# Minibinder mutations against a Stenotrophomonas DUF3757 protein

The surface covered by the binder was a patch of β-strands on a DUF3757 domain-containing protein from Stenotrophomonas. Leucine and isoleucine side chains formed its hydrophobic floor, bordered by polar and charged residues, many of them in loops.

Target sequence, possibly one domain of the protein: MKYVHGLLLLCLSTGVAGTAAAQEEHCPSPGSIRALPHGLYLVDDPGSPRWLGIAQGGVGGAVTGFASGIVRPHADDETIGFLHGCSYHLQRGEILLKHEDGNDLVALKNLPAWERKKGLFGIVYHECTGPAQVCRFSR

Starting binder, 68 residues: MSKEEYEREYEEAYKAGDIDRSIETLVAFVRALVPAQGTNIEKFGLDQEGYYRLIDLLYKLIFELLRQ

Backbone model:
Amino acid sequence: MKYVHGLLLLCLSTGVAGTAAAQEEHCPSPGSIRALPHGLYLVDDPGSPRWLGIAQGGVGGAVTGFASGIVRPHADDETIGFLHGCSYHLQRGEILLKHEDGNDLVALKNLPAWERKKGLFGIVYHECTGPAQVCRFSR
Amino acid sequence: MSKEEYEREYEEAYKAGDIDRSIETLVAFVRALVPAQGTNIEKFGLDQEGYYRLIDLLYKLIFELLRQ
Repeated sequence: MKYVHGLLLLCLSTGVAGTAAAQEEHCPSPGSIRALPHGLYLVDDPGSPRWLGIAQGGVGGAVTGFASGIVRPHADDETIGFLHGCSYHLQRGEILLKHEDGNDLVALKNLPAWERKKGLFGIVYHECTGPAQVCRFSR
Repeated sequence: MSKEEYEREYEEAYKAGDIDRSIETLVAFVRALVPAQGTNIEKFGLDQEGYYRLIDLLYKLIFELLRQ
């Protein structure tokens, strides 16, 4: 009796490839904002986080354009801060859209689009004046 | 209206299952808080950090009510 048959056992280690999707986000486009009752404004695009705004400084009306993205700095790193929101002009007044996850820490992305500013009382913030899609950040 | 009066009106509307009134009350509360930033935060018994946390809470409550 001749023949040795080697049984080749393949141990397949299958790593599930992680999603390639970065958690990079941007301010919503003005065209994605819907007016709701009670002076609310909602962004609710499928597969994306929601944003909510409340009309201020007037009675509201149509969204007329993007104003800026706003991040409050974290003391020790100029590229990290608290997502304050994204602001827009209305026919009468303004809104600040707040992200559904709130004012969580984010890393600024597309850094040339963000400018460090001093506001009232020397309060420092990062501002991106747009367009909205270039005002980018990640969680 | 005071912070406590807004909170009471919200609780009454929510317990009654009145979603529209619950949302309307929270919106009114946010609208009262936003102009108060800077000079009027102390009227609501808040410091700056408490102010930001309250605004965030009110937005989260509205988000949850909109899911219903």

Every structure and binding effect described here came from computation, with none measured.

The 68-residue minibinder used its second and third helices to cover the target's L36, L40, L52 and I54. It also reached the target's H38, R50, Q56, R72, K98, E100 and N103. Each candidate was built from and compared with the reference, the best design up to that point, which was initially the starting binder. All mutations were in the binder.

## E24G and K60P

E24, in helix 2, grazed the target's H38, while K60, in helix 3, had no lasting target contact. The pair was predicted to be strongly deleterious. G24 and P60 changed little locally, but binder I23 left target H38, and binder F63 lost its backbone hydrogen bond to target R50. Flexible glycine and proline, which lacks a backbone NH, both disfavor helices, so the damage was probably structural.

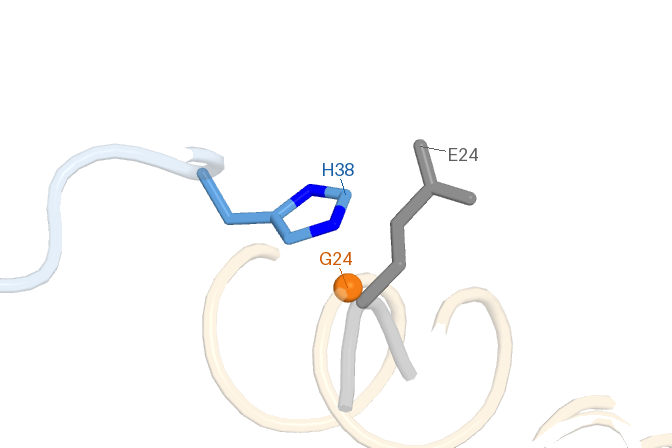
E24G near target H38, with the old side chain in gray, the new in orange and target residues in blue. Throughout, dashed lines are the polar contacts of just the one model drawn; some don't hold up in repeat predictions, and the text doesn't count them.

## L66N and R67K

Near the end of helix 3, L66 rested on target L36. R67 lay against target R50, despite their like charges, and formed a salt bridge with target E100. Changing both was computed to be unfavorable. N66 only brushed target L36 and L40, and K67 lost the bridge while staying near the positive charge. Poorer hydrophobic cover and uncompensated repulsion could each have contributed.

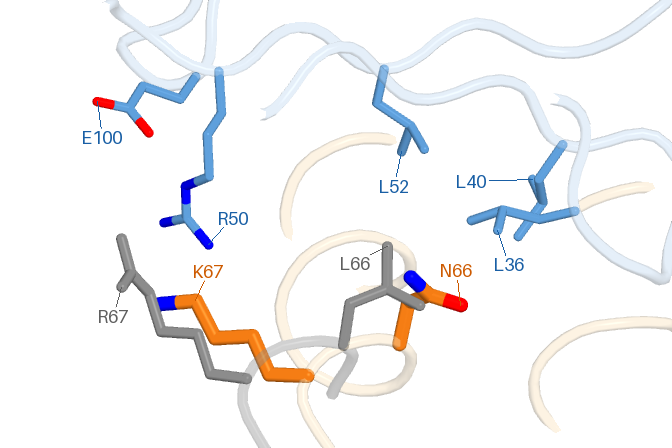
L66N and R67K with target L36, L40, R50, L52 and E100.

## L66A and R67Y

This candidate again replaced the leucine on target L36 and the arginine paired with target E100. It was expected to hurt binding. A66 scarcely reached target L40. Y67 lay against target L42, D44 and R50 and hydrogen-bonded to the backbone of target V43 and W51, but these additions apparently did not repay the lost leucine packing and salt bridge.

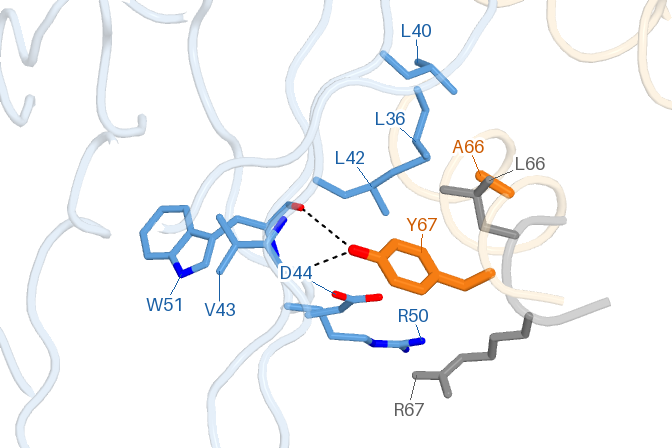
L66A and R67Y with target L36, L40, L42, V43, D44, R50 and W51.

## D20E and Y59R

D20, in helix 2, just reached target H38, and Y59, in helix 3, lay across target L52, I54 and K98. The prediction for the pair was deleterious. E20 hydrogen-bonded to the histidine. R59 bonded to the backbone of target L52 and kept touching K98, but no longer packed on the hydrophobic side chains. Replacing an aromatic ring with a positive charge beside a lysine was the likelier cost.

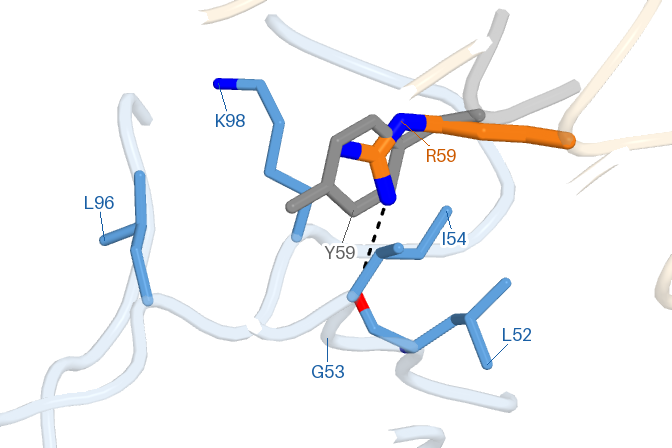
Y59R with target L52, G53, I54, L96 and K98.

## D56E and I62F

In helix 3, D56 hydrogen-bonded to target N103, and I62 sat on target L40 and L52. Together the mutations were computed to be highly unfavorable. E56 lost its hydrogen bond. F62 kept both leucine contacts and added target I54, while binder R67 lost its salt bridge. The larger ring may have crowded the hydrophobic floor and shifted the helix, though its effect was not isolated.

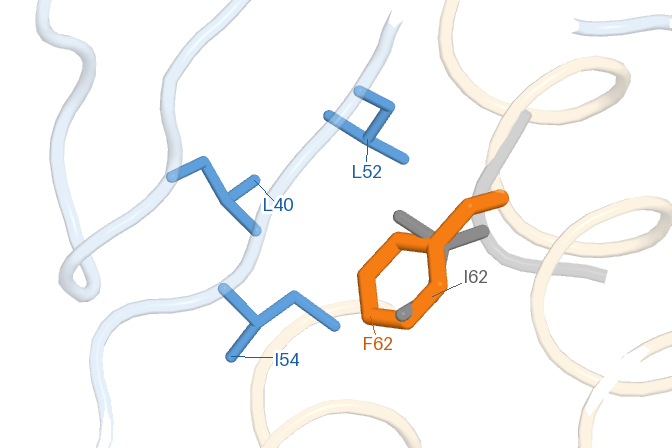
I62F with target L40, L52 and I54.

## F63I and L66M

F63, in helix 3, touched target R50, W51, L52, H99 and E100 and made a backbone hydrogen bond to R50. L66 covered target L36. These substitutions were expected to hurt considerably. I63 retained only target L52, and M66 moved onto target L42 and L52. Both remained hydrophobic, which suggested that side-chain shape mattered here as well.

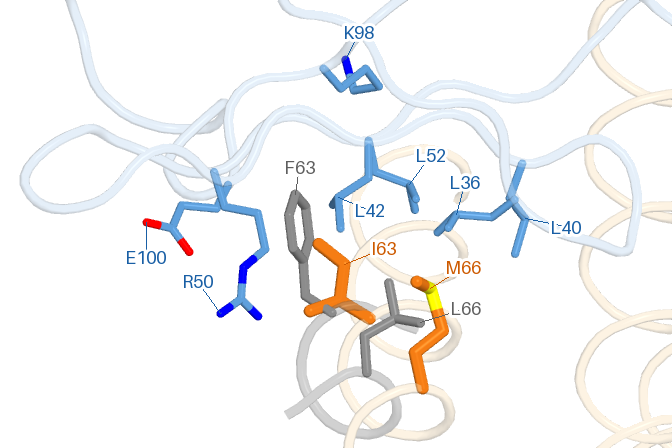
F63I and L66M with target L36, L40, L42, R50, L52, K98 and E100.

## D20K and L66V

D20 sat at the fringe of target H38, and L66 against target L36. The candidate came out as unfavorable in the computation. K20 packed against the histidine, but V66 made only glancing contact with target L36 and L40, and binder F63 lost its backbone hydrogen bond. Valine, shorter and less suited to helices than leucine, may have loosened the end of helix 3.

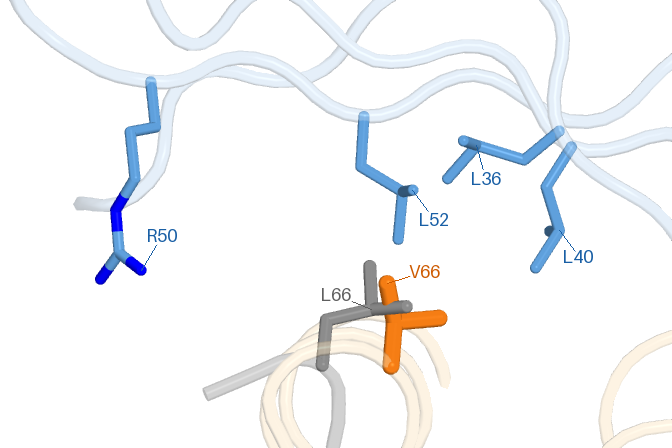
L66V with target L36, L40, R50 and L52.

## R31F and D56E

R31, in helix 2, touched target I54 and hydrogen-bonded to the backbone of target A55, while D56 bonded to target N103. This combination was predicted to be deleterious. F31 spread over target I54, A55 and Q56, but its side chain could not donate a hydrogen bond, and E56 had no persistent contact. The extra packing seemed a poor trade for the polar interactions.

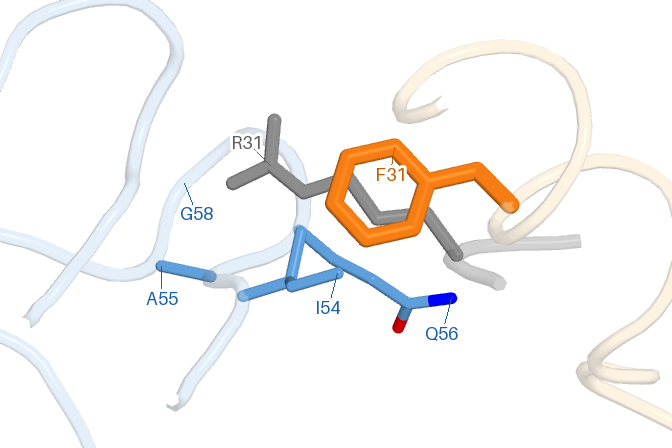
R31F with target I54, A55, Q56 and G58.

## D56N and F63L

D56 held its hydrogen bond to target N103, and F63 spanned target R50, W51, L52, H99 and E100. The pair was computed to be favorable, and the candidate became the reference.

N56 only skimmed target K98, G102 and N103. L63 kept the backbone hydrogen bond and the packing on target R50, L52 and E100. The reduced contacts did not explain the gain. Leucine may have fitted more easily than the ring, and it avoided isoleucine's branching near the backbone. Alternatively, removing a negative charge near the target's acidic loop may have helped.

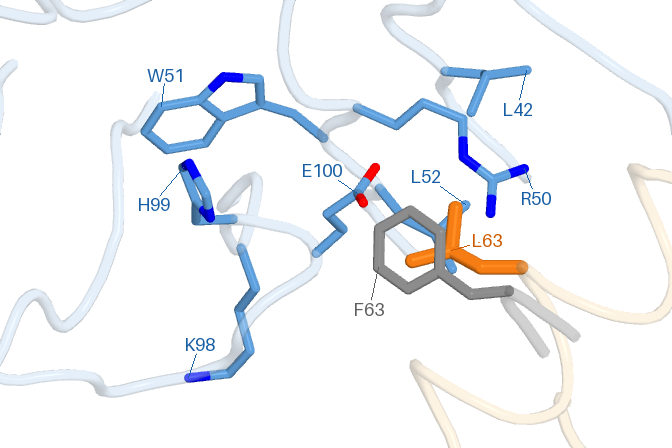
F63L with target L42, R50, W51, L52, K98, H99 and E100.

## D20E and F44Y

In the new reference, D20 hydrogen-bonded to target H38, and F44 lay in a binder loop without stable target contact. The mutations were predicted to be neutral and were not kept. E20 preserved the bond and added some packing, while Y44 stayed out of the interface. Either acidic side chain seemed able to partner the histidine.

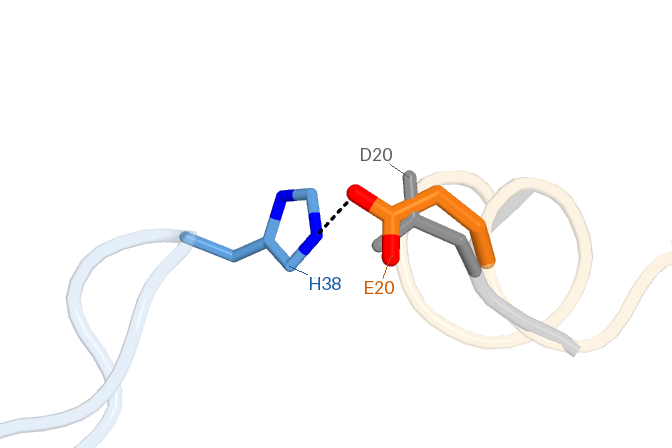
D20E with target H38.

## V27I and E64P

V27, in helix 2, nestled against target L40 and I54, and E64, in helix 3, grazed target R50. A large deleterious effect was predicted. The complex could not be modelled reliably, leaving the new contacts unknown. Proline probably disrupted helix 3 beside binder L63, although crowding by the larger I27 could not be excluded.

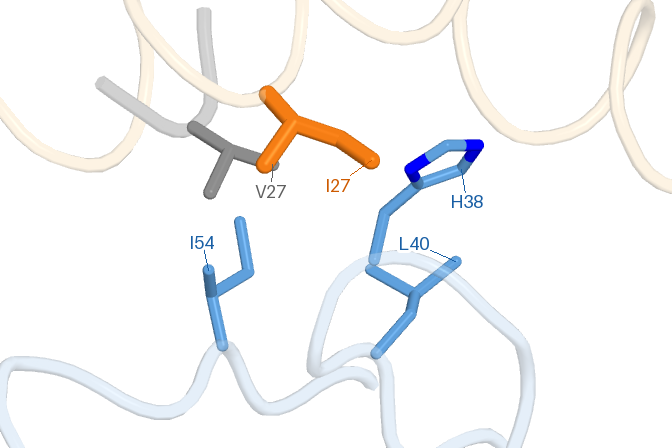
V27I with target H38, L40 and I54.

## R31E and I62A

R31 now hydrogen-bonded to the backbone of target H38 and A55 and touched target Q56. I62 covered target L40 and L52. Replacing them was expected to hurt badly, and no dependable binding arrangement emerged. Glutamate could not ordinarily donate hydrogen bonds to backbone carbonyls, and alanine would have left a gap over the leucines, so either might have been responsible.

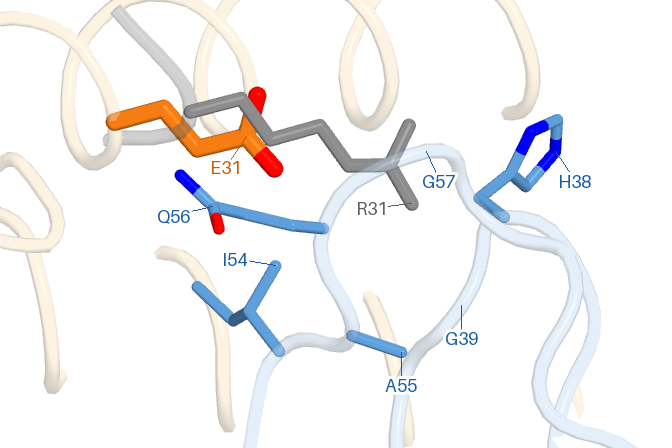
R31E with target H38, G39, I54, A55, Q56 and G57.

## E24S and Y59F

E24 leaned on target H38, and Y59 on target L52, I54 and K98. The computed effect was neutral, so the reference stood. S24 and F59 kept the same partners. Set beside the earlier arginine at binder position 59, this suggested that the ring did most of the work and the hydroxyl was dispensable in this design.

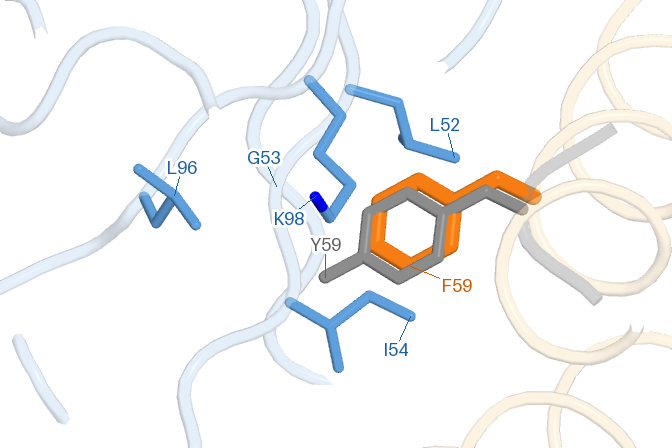
Y59F with target L52, G53, I54, L96 and K98.

## E24Q and N56S

E24 lay against target H38, while N56 lightly touched target K98, G102 and N103. These mutations were expected neither to help nor to hurt, and were not adopted. Q24 stayed on the histidine, although binder I23 slipped off it, and S56 had no sustained contact. Both positions appeared to tolerate uncharged polar residues.

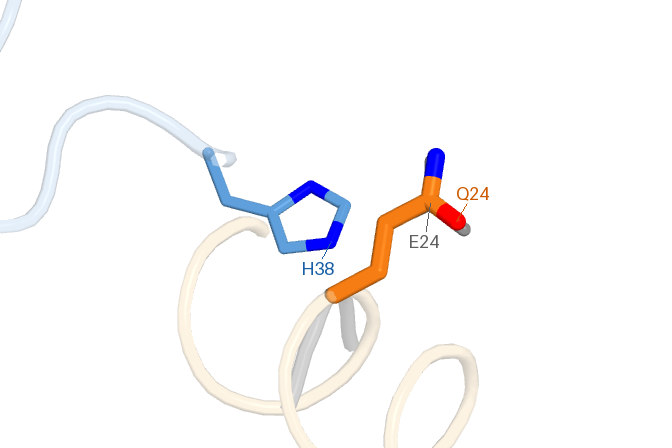
E24Q with target H38.

## V34L and K60P

V34, in helix 2, contacted target Q56, and K60 now touched target D101. The candidate was computed to be very unfavorable. Its placement on the target was too uncertain for contacts to be read. As in the other proline-containing candidates, a distorted helix 3 was the likely cause, so little could be concluded about the binder's L34.

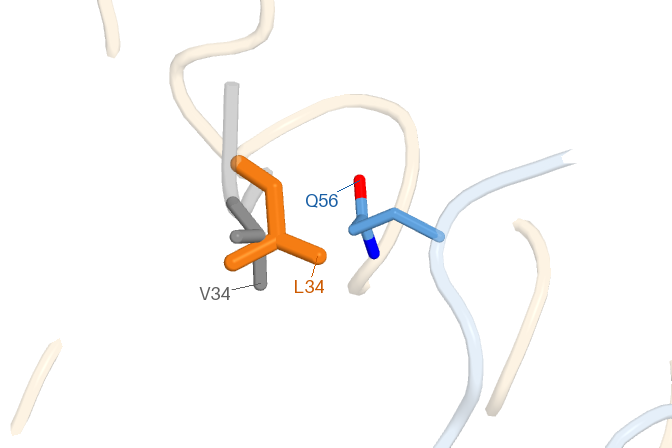
V34L with target Q56, shown with the candidate laid onto the reference's pose.

## R31Q and L54V

R31 bonded to the backbone of target H38 and A55 and lay against target Q56. The binder's L54, in helix 3, made no regular target contact. The pair was predicted to be beneficial and was carried forward as the new reference.

Q31 kept only the bond to target A55, and V54 remained off the interface. Elsewhere, binder Y59 gained a hydrogen bond to the backbone of target L96. Glutamine may have supplied the useful bond without the cost of confining a long, charged side chain, or valine may have adjusted the binder's internal packing.

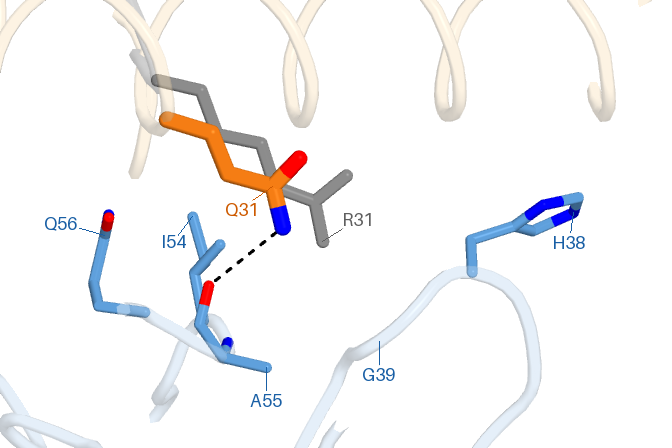
R31Q with target H38, G39, I54, A55 and Q56.

## D20E and Q31R

D20 packed against target H38 and hydrogen-bonded to it, and Q31 bonded to the backbone of target A55. The prediction was deleterious, and the reference was retained. E20 kept its bond, and R31 regained target H38 and Q56. However, binder Y59 lost its bond to target L96, and binder R67 lost its salt bridge. Because D20E had been part of a neutral pair earlier, arginine was the likelier cause, perhaps through a small shift of the whole binder.

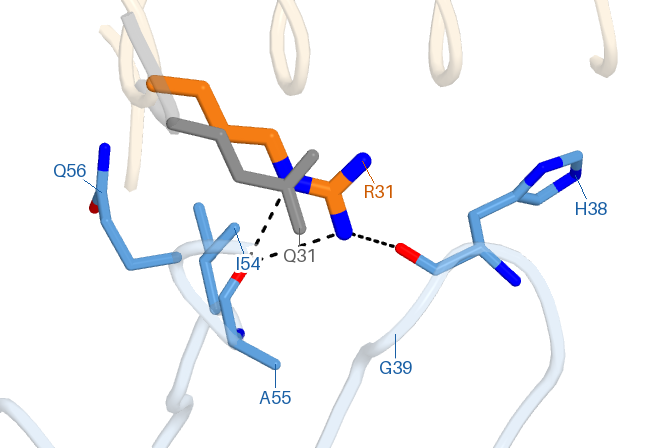
Q31R with target H38, G39, I54, A55 and Q56.

## The resulting design

The best design carried R31Q, L54V, D56N and F63L. It was predicted to bind better than the starting binder, and its interface was modelled with confidence.

Final sequence: MSKEEYEREYEEAYKAGDIDRSIETLVAFVQALVPAQGTNIEKFGLDQEGYYRVINLLYKLILELLRQ

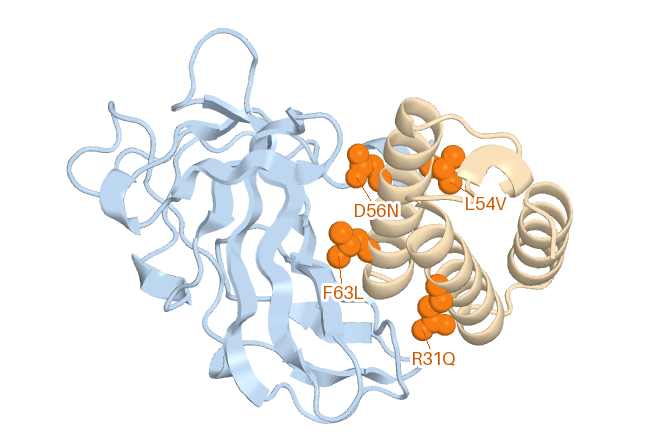
The final complex, with the target in pale blue, the binder in pale orange and side chains that differ from the start as orange spheres.

## What the predictions favored on this target

Mutations always came in pairs, so these preferences were inferences. The predictions favored a closely fitting hydrophobic face: binder V27 on target L40, V30 on target I54, I62 on target L40 and L52, and L66 on target L36 and L40. Every candidate that replaced binder V27, I62 or L66 fared worse. Binder position 59 suited an aromatic ring, tyrosine or phenylalanine, across target L52, I54 and K98. Position 63 suited leucine against target R50, L52 and E100.

Around that core, the predictions favored glutamine at binder position 31, bonding to the backbone of target A55, and arginine at position 67, paired with target E100. Binder position 20 accepted an acidic partner for target H38, while positions 24 and 56 tolerated uncharged polar residues.

The changes to avoid were proline in helix 3, shorter side chains over the target's leucines, extra bulk at binder position 62 and a positive charge at position 59. Glycine at position 24 and glutamate at positions 31 and 56 also appeared only in poorer candidates. Added contacts were no guarantee of better predicted binding, which tended to favor keeping the hydrophobic floor covered and the helices intact.